# Side-chain chemistry of a minibinder against a TIGR04076 family protein

The target is a bacterial protein of the TIGR04076 family.

Target sequence: MANYKIKCEAVDIRGESGTCPGSAKCRKGEIYILAARTPEPGGMCGRAFAAVHPMAFAMRWSEKMEWEKAEHVDVICPDGFVTYRLSRIKE

The binder is a helical minibinder of 93 residues.

Starting sequence: SNFTELEREFTDEFLSNVRAYIRRARSKEAAFRMLRDLARALKEVDEARFQRILKKYRHLVFLSALVPLFKEDPDFIRRLGRELARFIREVSQ

Here is the predicted structure of the unmutated complex.
């Protein structure tokens, strides 16, 4: 059974500031390591985590899913500001 | 339990996604009907039935995590199906 951690990187944020206007203030280039729990401490925006988790869960436990068209998967946060890029951390 | 550490971790994460689905479902009755059908497909290791559910509920991306396990670990799929059935009974009472 595959068991990866998932790298989640904020690769794009709508607007010129490079910072999400939401309360979590996500900045472009921030990296979160996703496993069974939310990243710690003061980690990822909760709504963003809820949006990426189902896909991250499937990636975490597999070598490749059919819906993965590249070595990464992009997920846009619920508010449409941040694009998160998910990939497996292979060691 | 009858699960290895990794199997328990997977199962807990899978059931967390099931709970989130139930919470957000517009019709709890329809959600439980699908979940009971899913549990039956898993308990019988019925990949064809599972694939029909997966096709109908493609927006539930977390279900896709089960696809490789049908071939790689059918015994775990069967045990997961039993655990899902137990979970459904507990949360629907």

The site centres on a helical part of the target that displays His53, Pro54, Met55, Phe57, Ala58, Arg60 and Trp61. Target loops add Met1, Asn3, Ala36, Arg37, Met65 and Trp67. The binder meets this surface mainly through helices 1 and 4.

All structures and binding outcomes here are computational estimates, and none has been measured. Every substitution is made in the binder, and each variant is built on and compared with the baseline, the best design so far.

## Helices 1 and 4 against the target's helical face

The first variant changes Phe62 to Leu in helix 4, where the ring lies against target Pro54 and Phe57. It ranks far lower than the starting design, with no reliable bound structure. Leucine is still hydrophobic, so the size and flat face of the ring probably matter beside a proline and another aromatic.

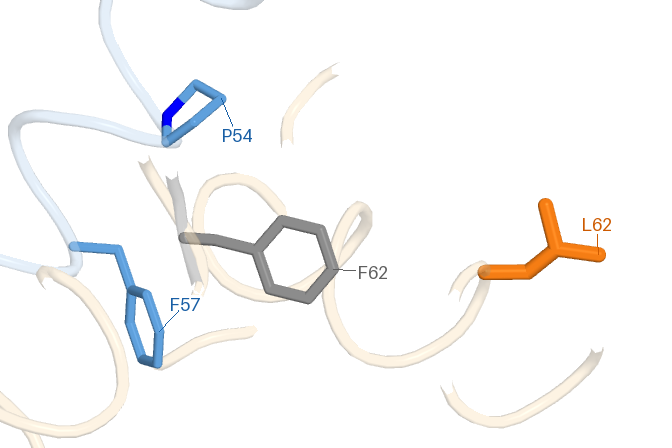
Phe62 to Leu is overlaid on the baseline pose, with the old side chain gray, the new one orange, and target Pro54 and Phe57 blue. Only one of the repeated predictions is pictured each time, with dashes for its possible hydrogen bonds; only those that persist from model to model count as bonds in the text.

Glu13 to Met alters a helix 1 residue that touches target Ala36, Phe57 and Trp61, forms a salt bridge with Arg60 and hydrogen bonds to Trp61. Predicted affinity is much lower, and the binder's placement becomes uncertain. Methionine offers nonpolar surface but probably cannot replace the polar interactions of a carboxylate.

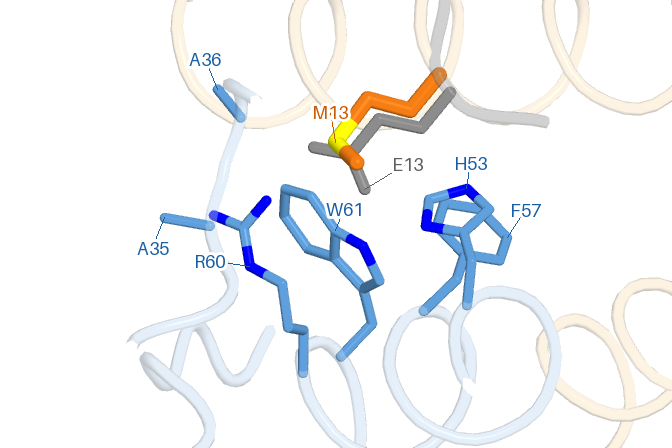
Glu13 to Met is shown with target Ala36, Phe57, Arg60 and Trp61.

Val61 to Ile adds a carbon to a helix 4 side chain resting on target Met55 and Trp67. This is predicted to impair binding severely. No dependable complex is available to explain so large an effect from so small a change.

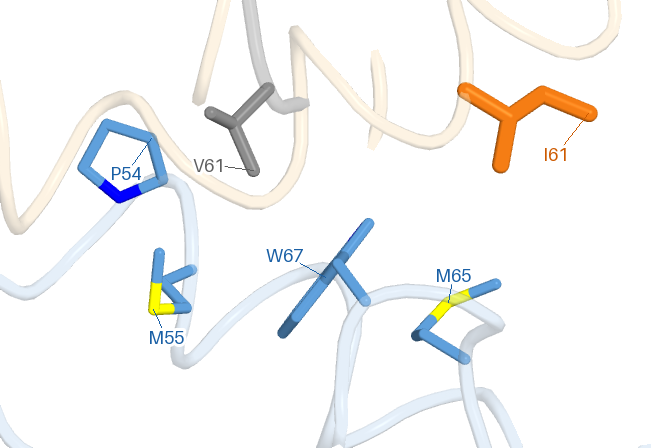
Val61 to Ile is overlaid on the baseline pose near target Pro54, Met55, Met65 and Trp67.

The next variant combines Glu9 to Ala, Phe14 to Thr and Ala65 to Thr. In helix 1, Glu9 pairs with target Arg60 and touches Trp61, while Phe14 meets target Phe57. Ala65, in helix 4, contacts target Phe57 and Ala58. The combination ranks far lower and cannot be placed reliably. A lost charge, a lost ring or added bulk could each contribute.

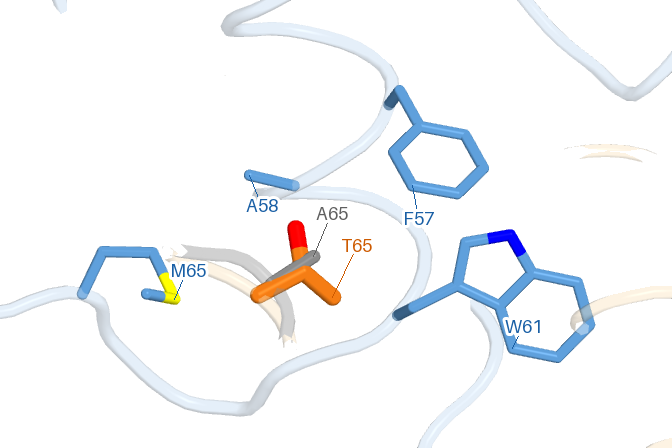
Ala65 to Thr appears among target Phe57, Ala58, Trp61 and Met65.

Glu9 to His changes only the glutamate that pairs with target Arg60 and leans on Trp61. The variant is predicted to bind more weakly. Histidine still touches Trp61 but makes no salt bridge, and the contact with target Pro54 passes from binder Phe62 to Val61. The missing charge pair is the likeliest cost.

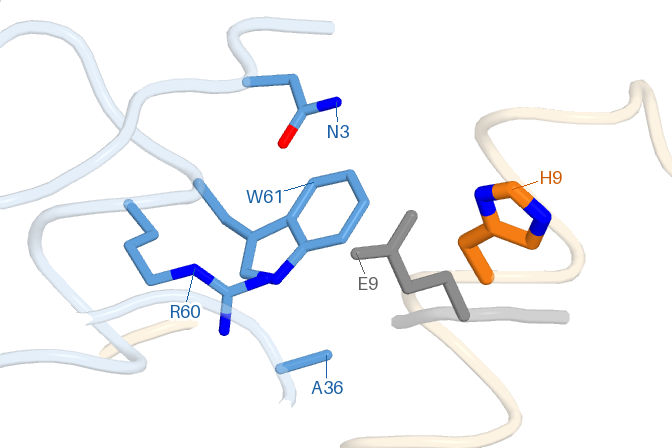
Glu9 to His is shown beside target Arg60 and Trp61.

Phe10 to Met, Glu13 to Ala and Phe14 to Asp come together in helix 1. All the original residues touch target Phe57. Phe10 also reaches target Met1 and Trp61, and Glu13 bonds to target Arg60 and Trp61. The set is predicted to diminish binding greatly, leaving no credible complex. Stripping rings from around Phe57 and putting a charge nearby is plausibly costly, as is losing the glutamate, but these effects cannot be separated.

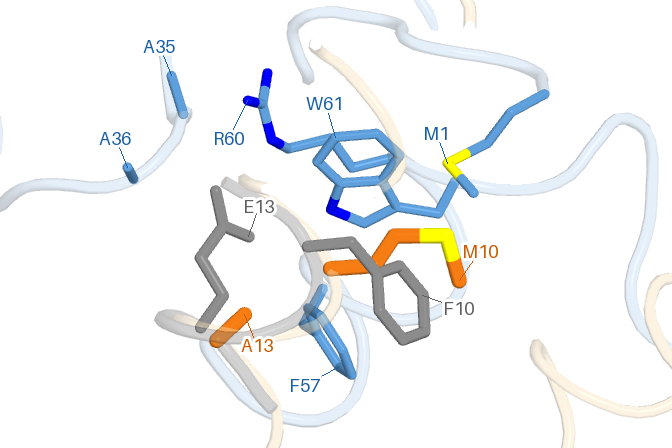
Glu13 to Ala and Phe10 to Met are overlaid on the baseline pose with target Met1, Phe57, Arg60 and Trp61.

Glu13 to Leu puts a branched hydrophobe where the glutamate lies against target Phe57 and bonds to Arg60 and Trp61. It ranks far lower, with an uncertain binding mode, and the starting design remains the baseline. As with methionine, nonpolar surface seems unable to compensate for the carboxylate.

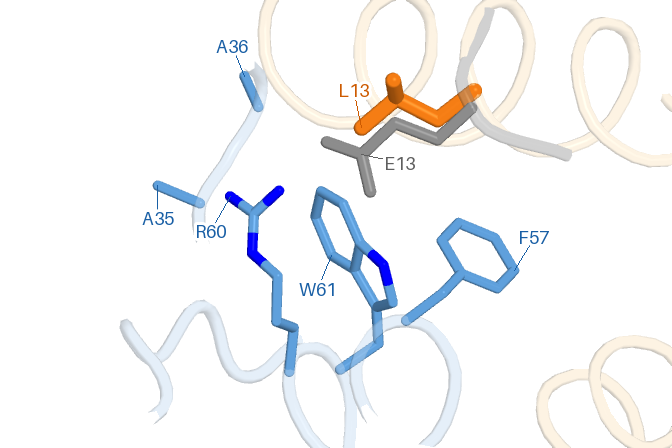
Glu13 to Leu is shown with target Ala36, Phe57, Arg60 and Trp61.

## Around target His53, Pro54 and Phe57

Asn17 to Leu lies one turn further along helix 1, where asparagine only grazes target His53, Pro54 and Phe57. The substitution is predicted to boost binding greatly, and this variant becomes the baseline.

Leucine settles against the same target residues. Their rings offer a largely nonpolar surface, which probably suits a hydrocarbon better than an amide that must shed water to be buried. The surrounding interface also adjusts. Binder Glu13 gains a hydrogen bond to target His53 and keeps its bond to Trp61, although it no longer packs against that ring. Binder Val61 trades target Trp67 for Pro54, and binder Ala65 loses touch with target Ala58. Some of the benefit may come from this reseating.

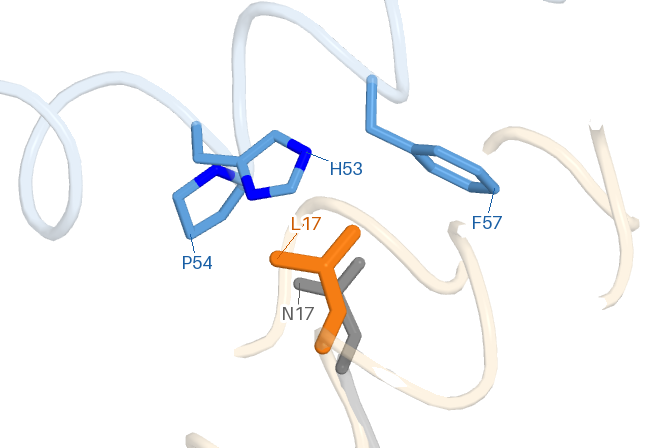
Asn17 to Leu is shown against target His53, Pro54 and Phe57.

Leu17 to Arg, Ala65 to Val and Leu69 to Glu are then made together. Leu17 covers target His53, Pro54 and Phe57, while in helix 4 Ala65 touches target Phe57 and Leu69 touches target Met1. Predicted affinity is far lower, and no trustworthy arrangement emerges. Charges at these nonpolar contacts are a likely burden, though crowding by valine may also contribute.

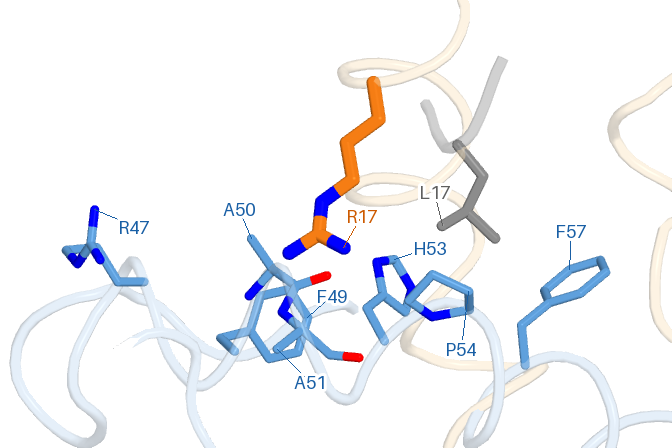
Leu17 to Arg is overlaid on the baseline pose near target Ala50, His53, Pro54 and Phe57.

Another variant enlarges side chains through Leu17 to Phe, Val61 to Phe and Phe76 to Trp. Leu17 sits on target His53, Pro54 and Phe57, Val61 on target Pro54 and Met55, and Phe76, in helix 5, on target Met1. It ranks lower. Phe17 and Trp76 keep their predecessors' partners, and Phe61 meets target Met55 and Trp67. Binder Ala65 regains target Ala58, but Glu13 loses its bond to target His53, Phe10 leaves target Met1 and Phe62 leaves target Pro54. The combined bulk may shift neighbours out of position.

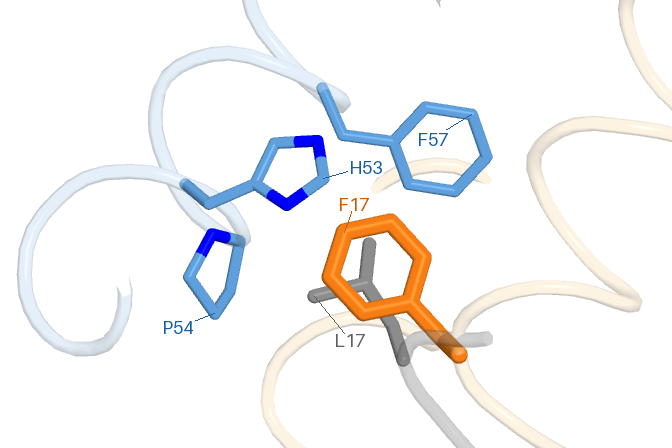
Leu17 to Phe is shown with target His53, Pro54 and Phe57.

Glu9 to Tyr, Phe10 to Tyr and Leu17 to Phe all fall in helix 1. Glu9 pairs with target Arg60, Phe10 contacts target Met1, Phe57 and Trp61, and Leu17 covers the patch around target Pro54. This variant is predicted to bind much more weakly, and its position on the target is unresolved. Possible causes include the lost salt bridge, a hydroxyl in nonpolar surroundings and the larger ring-bearing residue at position 17.

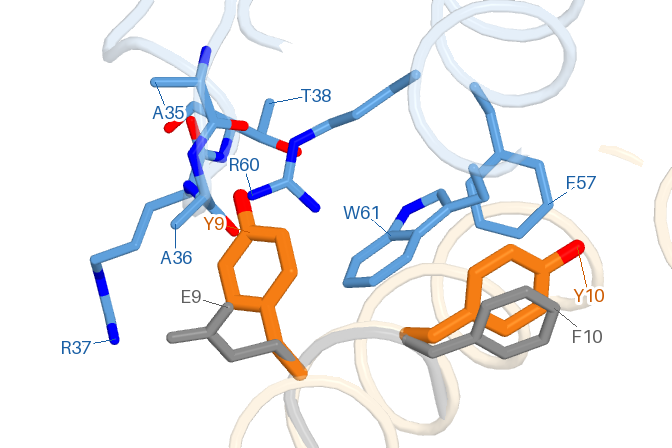
Glu9 to Tyr and Phe10 to Tyr are overlaid on the baseline pose near target Ala36, Phe57, Arg60 and Trp61.

Glu13 to Arg reverses the charge of a residue that now hydrogen bonds to target His53 and Trp61, touches Phe57 and pairs with Arg60. The reversal is predicted to impair binding severely and gives no convincing complex. Repulsion from Arg60 is plausible, but neutral methionine and leucine also fare badly here, so the shared problem is probably the missing carboxylate.

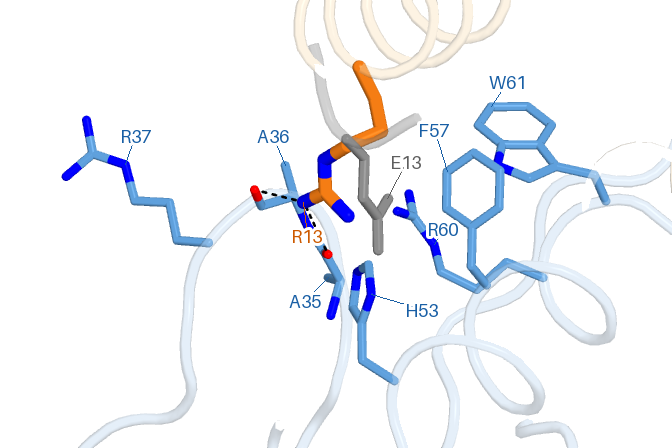
Glu13 to Arg appears with target Arg37, His53, Phe57, Arg60 and Trp61.

In helix 4, Phe62 to Val joins Ala65 to Val and Leu69 to Glu. Phe62 lies against target Pro54 and Phe57, Ala65 against target Phe57, and Leu69 against target Met1. The variant ranks far lower, without a well-defined bound structure. This agrees with a need for the ring at position 62, but the other two substitutions also appear in an earlier low-ranking variant.

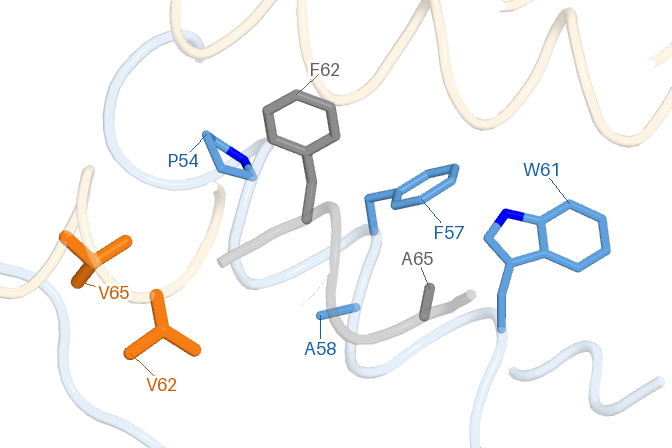
Ala65 to Val and Phe62 to Val are overlaid on the baseline pose with target Pro54, Phe57, Ala58 and Trp61.

Phe10 to Leu, Glu13 to Thr and Leu17 to Asn change residues that all touch target Phe57, including the glutamate bonded to target His53, Arg60 and Trp61. Predicted affinity is much lower, and the contacts cannot be assigned with confidence. Restoring asparagine presumably gives up the earlier gain, and threonine is short and uncharged. The share due to Leu10 is unknown.

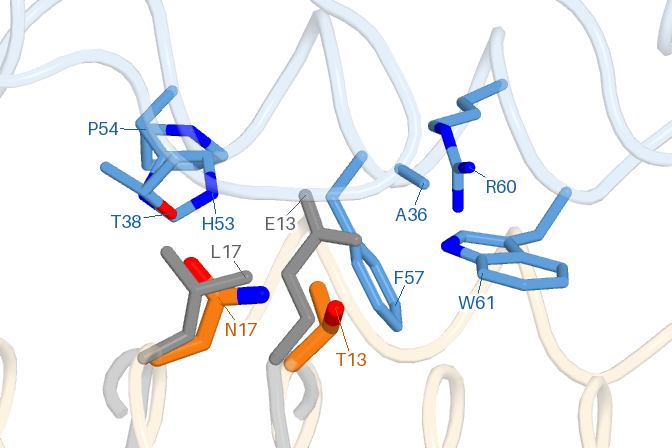
Glu13 to Thr and Leu17 to Asn are overlaid on the baseline pose near target His53, Pro54, Phe57, Arg60 and Trp61.

## The target's N terminus and the binder's outlying positions

Tyr57 to His changes a binder loop residue with no persistent target contact. Predicted affinity is essentially unchanged, and the substitution is not kept in this step. Histidine makes no lasting contact either, which probably explains the indifference.

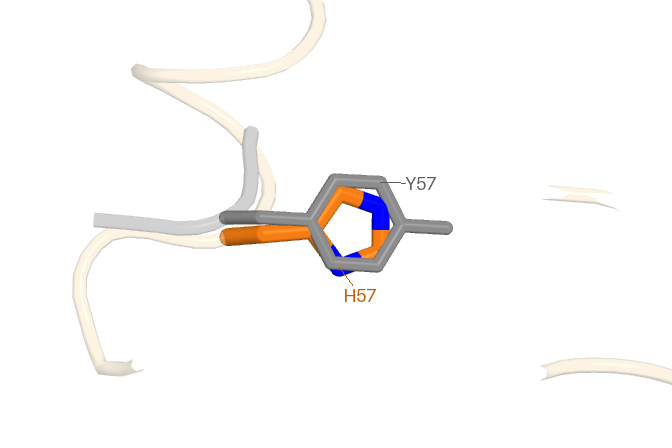
Binder Tyr57 to His is shown, with no target residue near enough to draw.

Leu6 to Lys, Phe62 to His and Arg82 to Lys span helices 1, 4 and 5. Leu6 touches target Asn3 and Trp61, Phe62 touches target Pro54 and Phe57, and Arg82 has no regular target partner. Together they are predicted to diminish binding. Lys6 keeps leucine's contacts and adds packing and a backbone hydrogen bond with target Met1, while Lys82 stays unengaged. His62 retains only target Pro54. Binder Val61 loses target Pro54 and Met55, and binder Ala65 moves from target Phe57 to Ala58 and Met65. Disturbed packing along helix 4 may outweigh the new hydrogen bond.

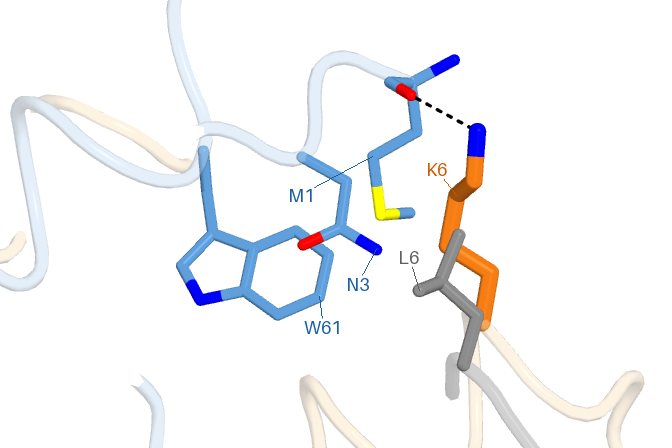
Leu6 to Lys is shown with target Met1, Asn3 and Trp61.

Gln51 to Arg lies in helix 3, where glutamine makes no sustained contact with the target. The variant ranks about the same, so the baseline stands. Arginine finds no stable target partner, and a regained contact between binder Ala65 and target Ala58 seems to matter little.

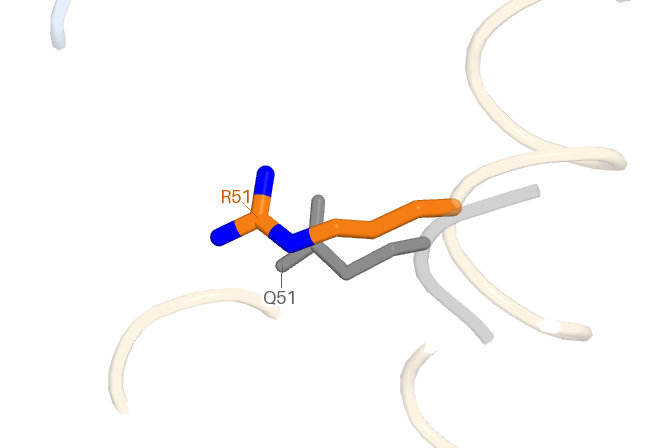
Gln51 to Arg is shown, with no target residue close enough to include.

Leu6 to Glu is combined with Tyr57 to His and Val91 to Ala. Leu6 rests on target Asn3 and Trp61, whereas binder Tyr57 and Val91, the latter in helix 5, have no consistent target contact. The combination is predicted to improve binding, and all three substitutions are kept. Glu6 preserves leucine's contacts, reaches target Met1 and hydrogen bonds to target Asn3, while His57 and Ala91 remain outside the interface. A carboxylate is a good acceptor for an asparagine, and Tyr57 to His alone is neutral, so Glu6 is a plausible source of the gain. No variant isolates it, however.

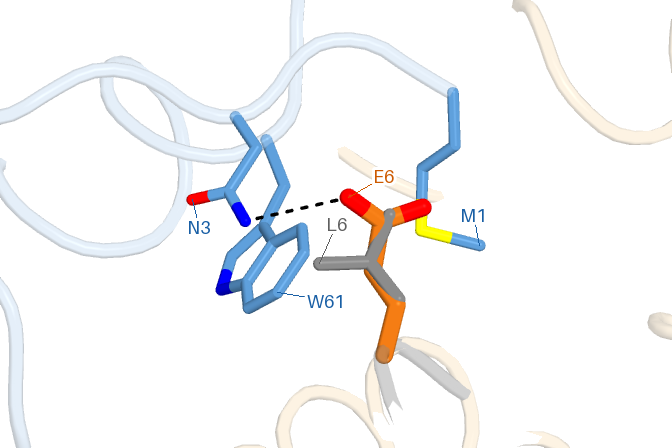
Leu6 to Glu is shown with target Met1, Asn3 and Trp61.

## The interface as a whole

This last variant is the best design and ranks far higher than the start, with a confidently predicted interface. It carries Leu6 to Glu, Asn17 to Leu, Tyr57 to His and Val91 to Ala.

Final sequence: SNFTEEEREFTDEFLSLVRAYIRRARSKEAAFRMLRDLARALKEVDEARFQRILKKHRHLVFLSALVPLFKEDPDFIRRLGRELARFIREASQ

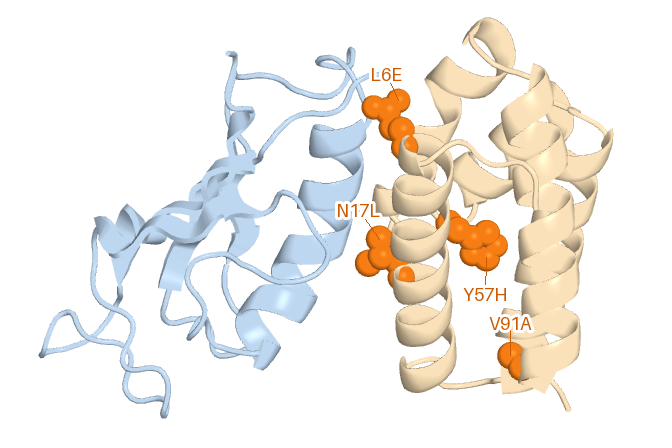
The final complex shows the target in pale blue and the binder in pale orange, with side chains that differ from the start as orange spheres.

The predictions favor a nonpolar cluster around target Phe57 and Pro54, built from binder Phe10, Phe14, Leu17, Val61, Phe62 and Ala65. Single substitutions support leucine over asparagine at 17, phenylalanine over leucine at 62 and valine over isoleucine at 61. The case for rings at 10 and 14, a small residue at 65, and Leu69 and Phe76 against target Met1 is less direct, because these change only in combinations.

Beside this cluster, the predictions favor glutamates along helix 1. Glu13 engages target His53, Arg60 and Trp61 and tolerates none of the replacements tried. Glu9 also pairs with target Arg60, and Glu6 may help through target Asn3. The changes to avoid are removing the acids at 9 and 13 and, more tentatively, adding charge or extra bulk to the nonpolar cluster.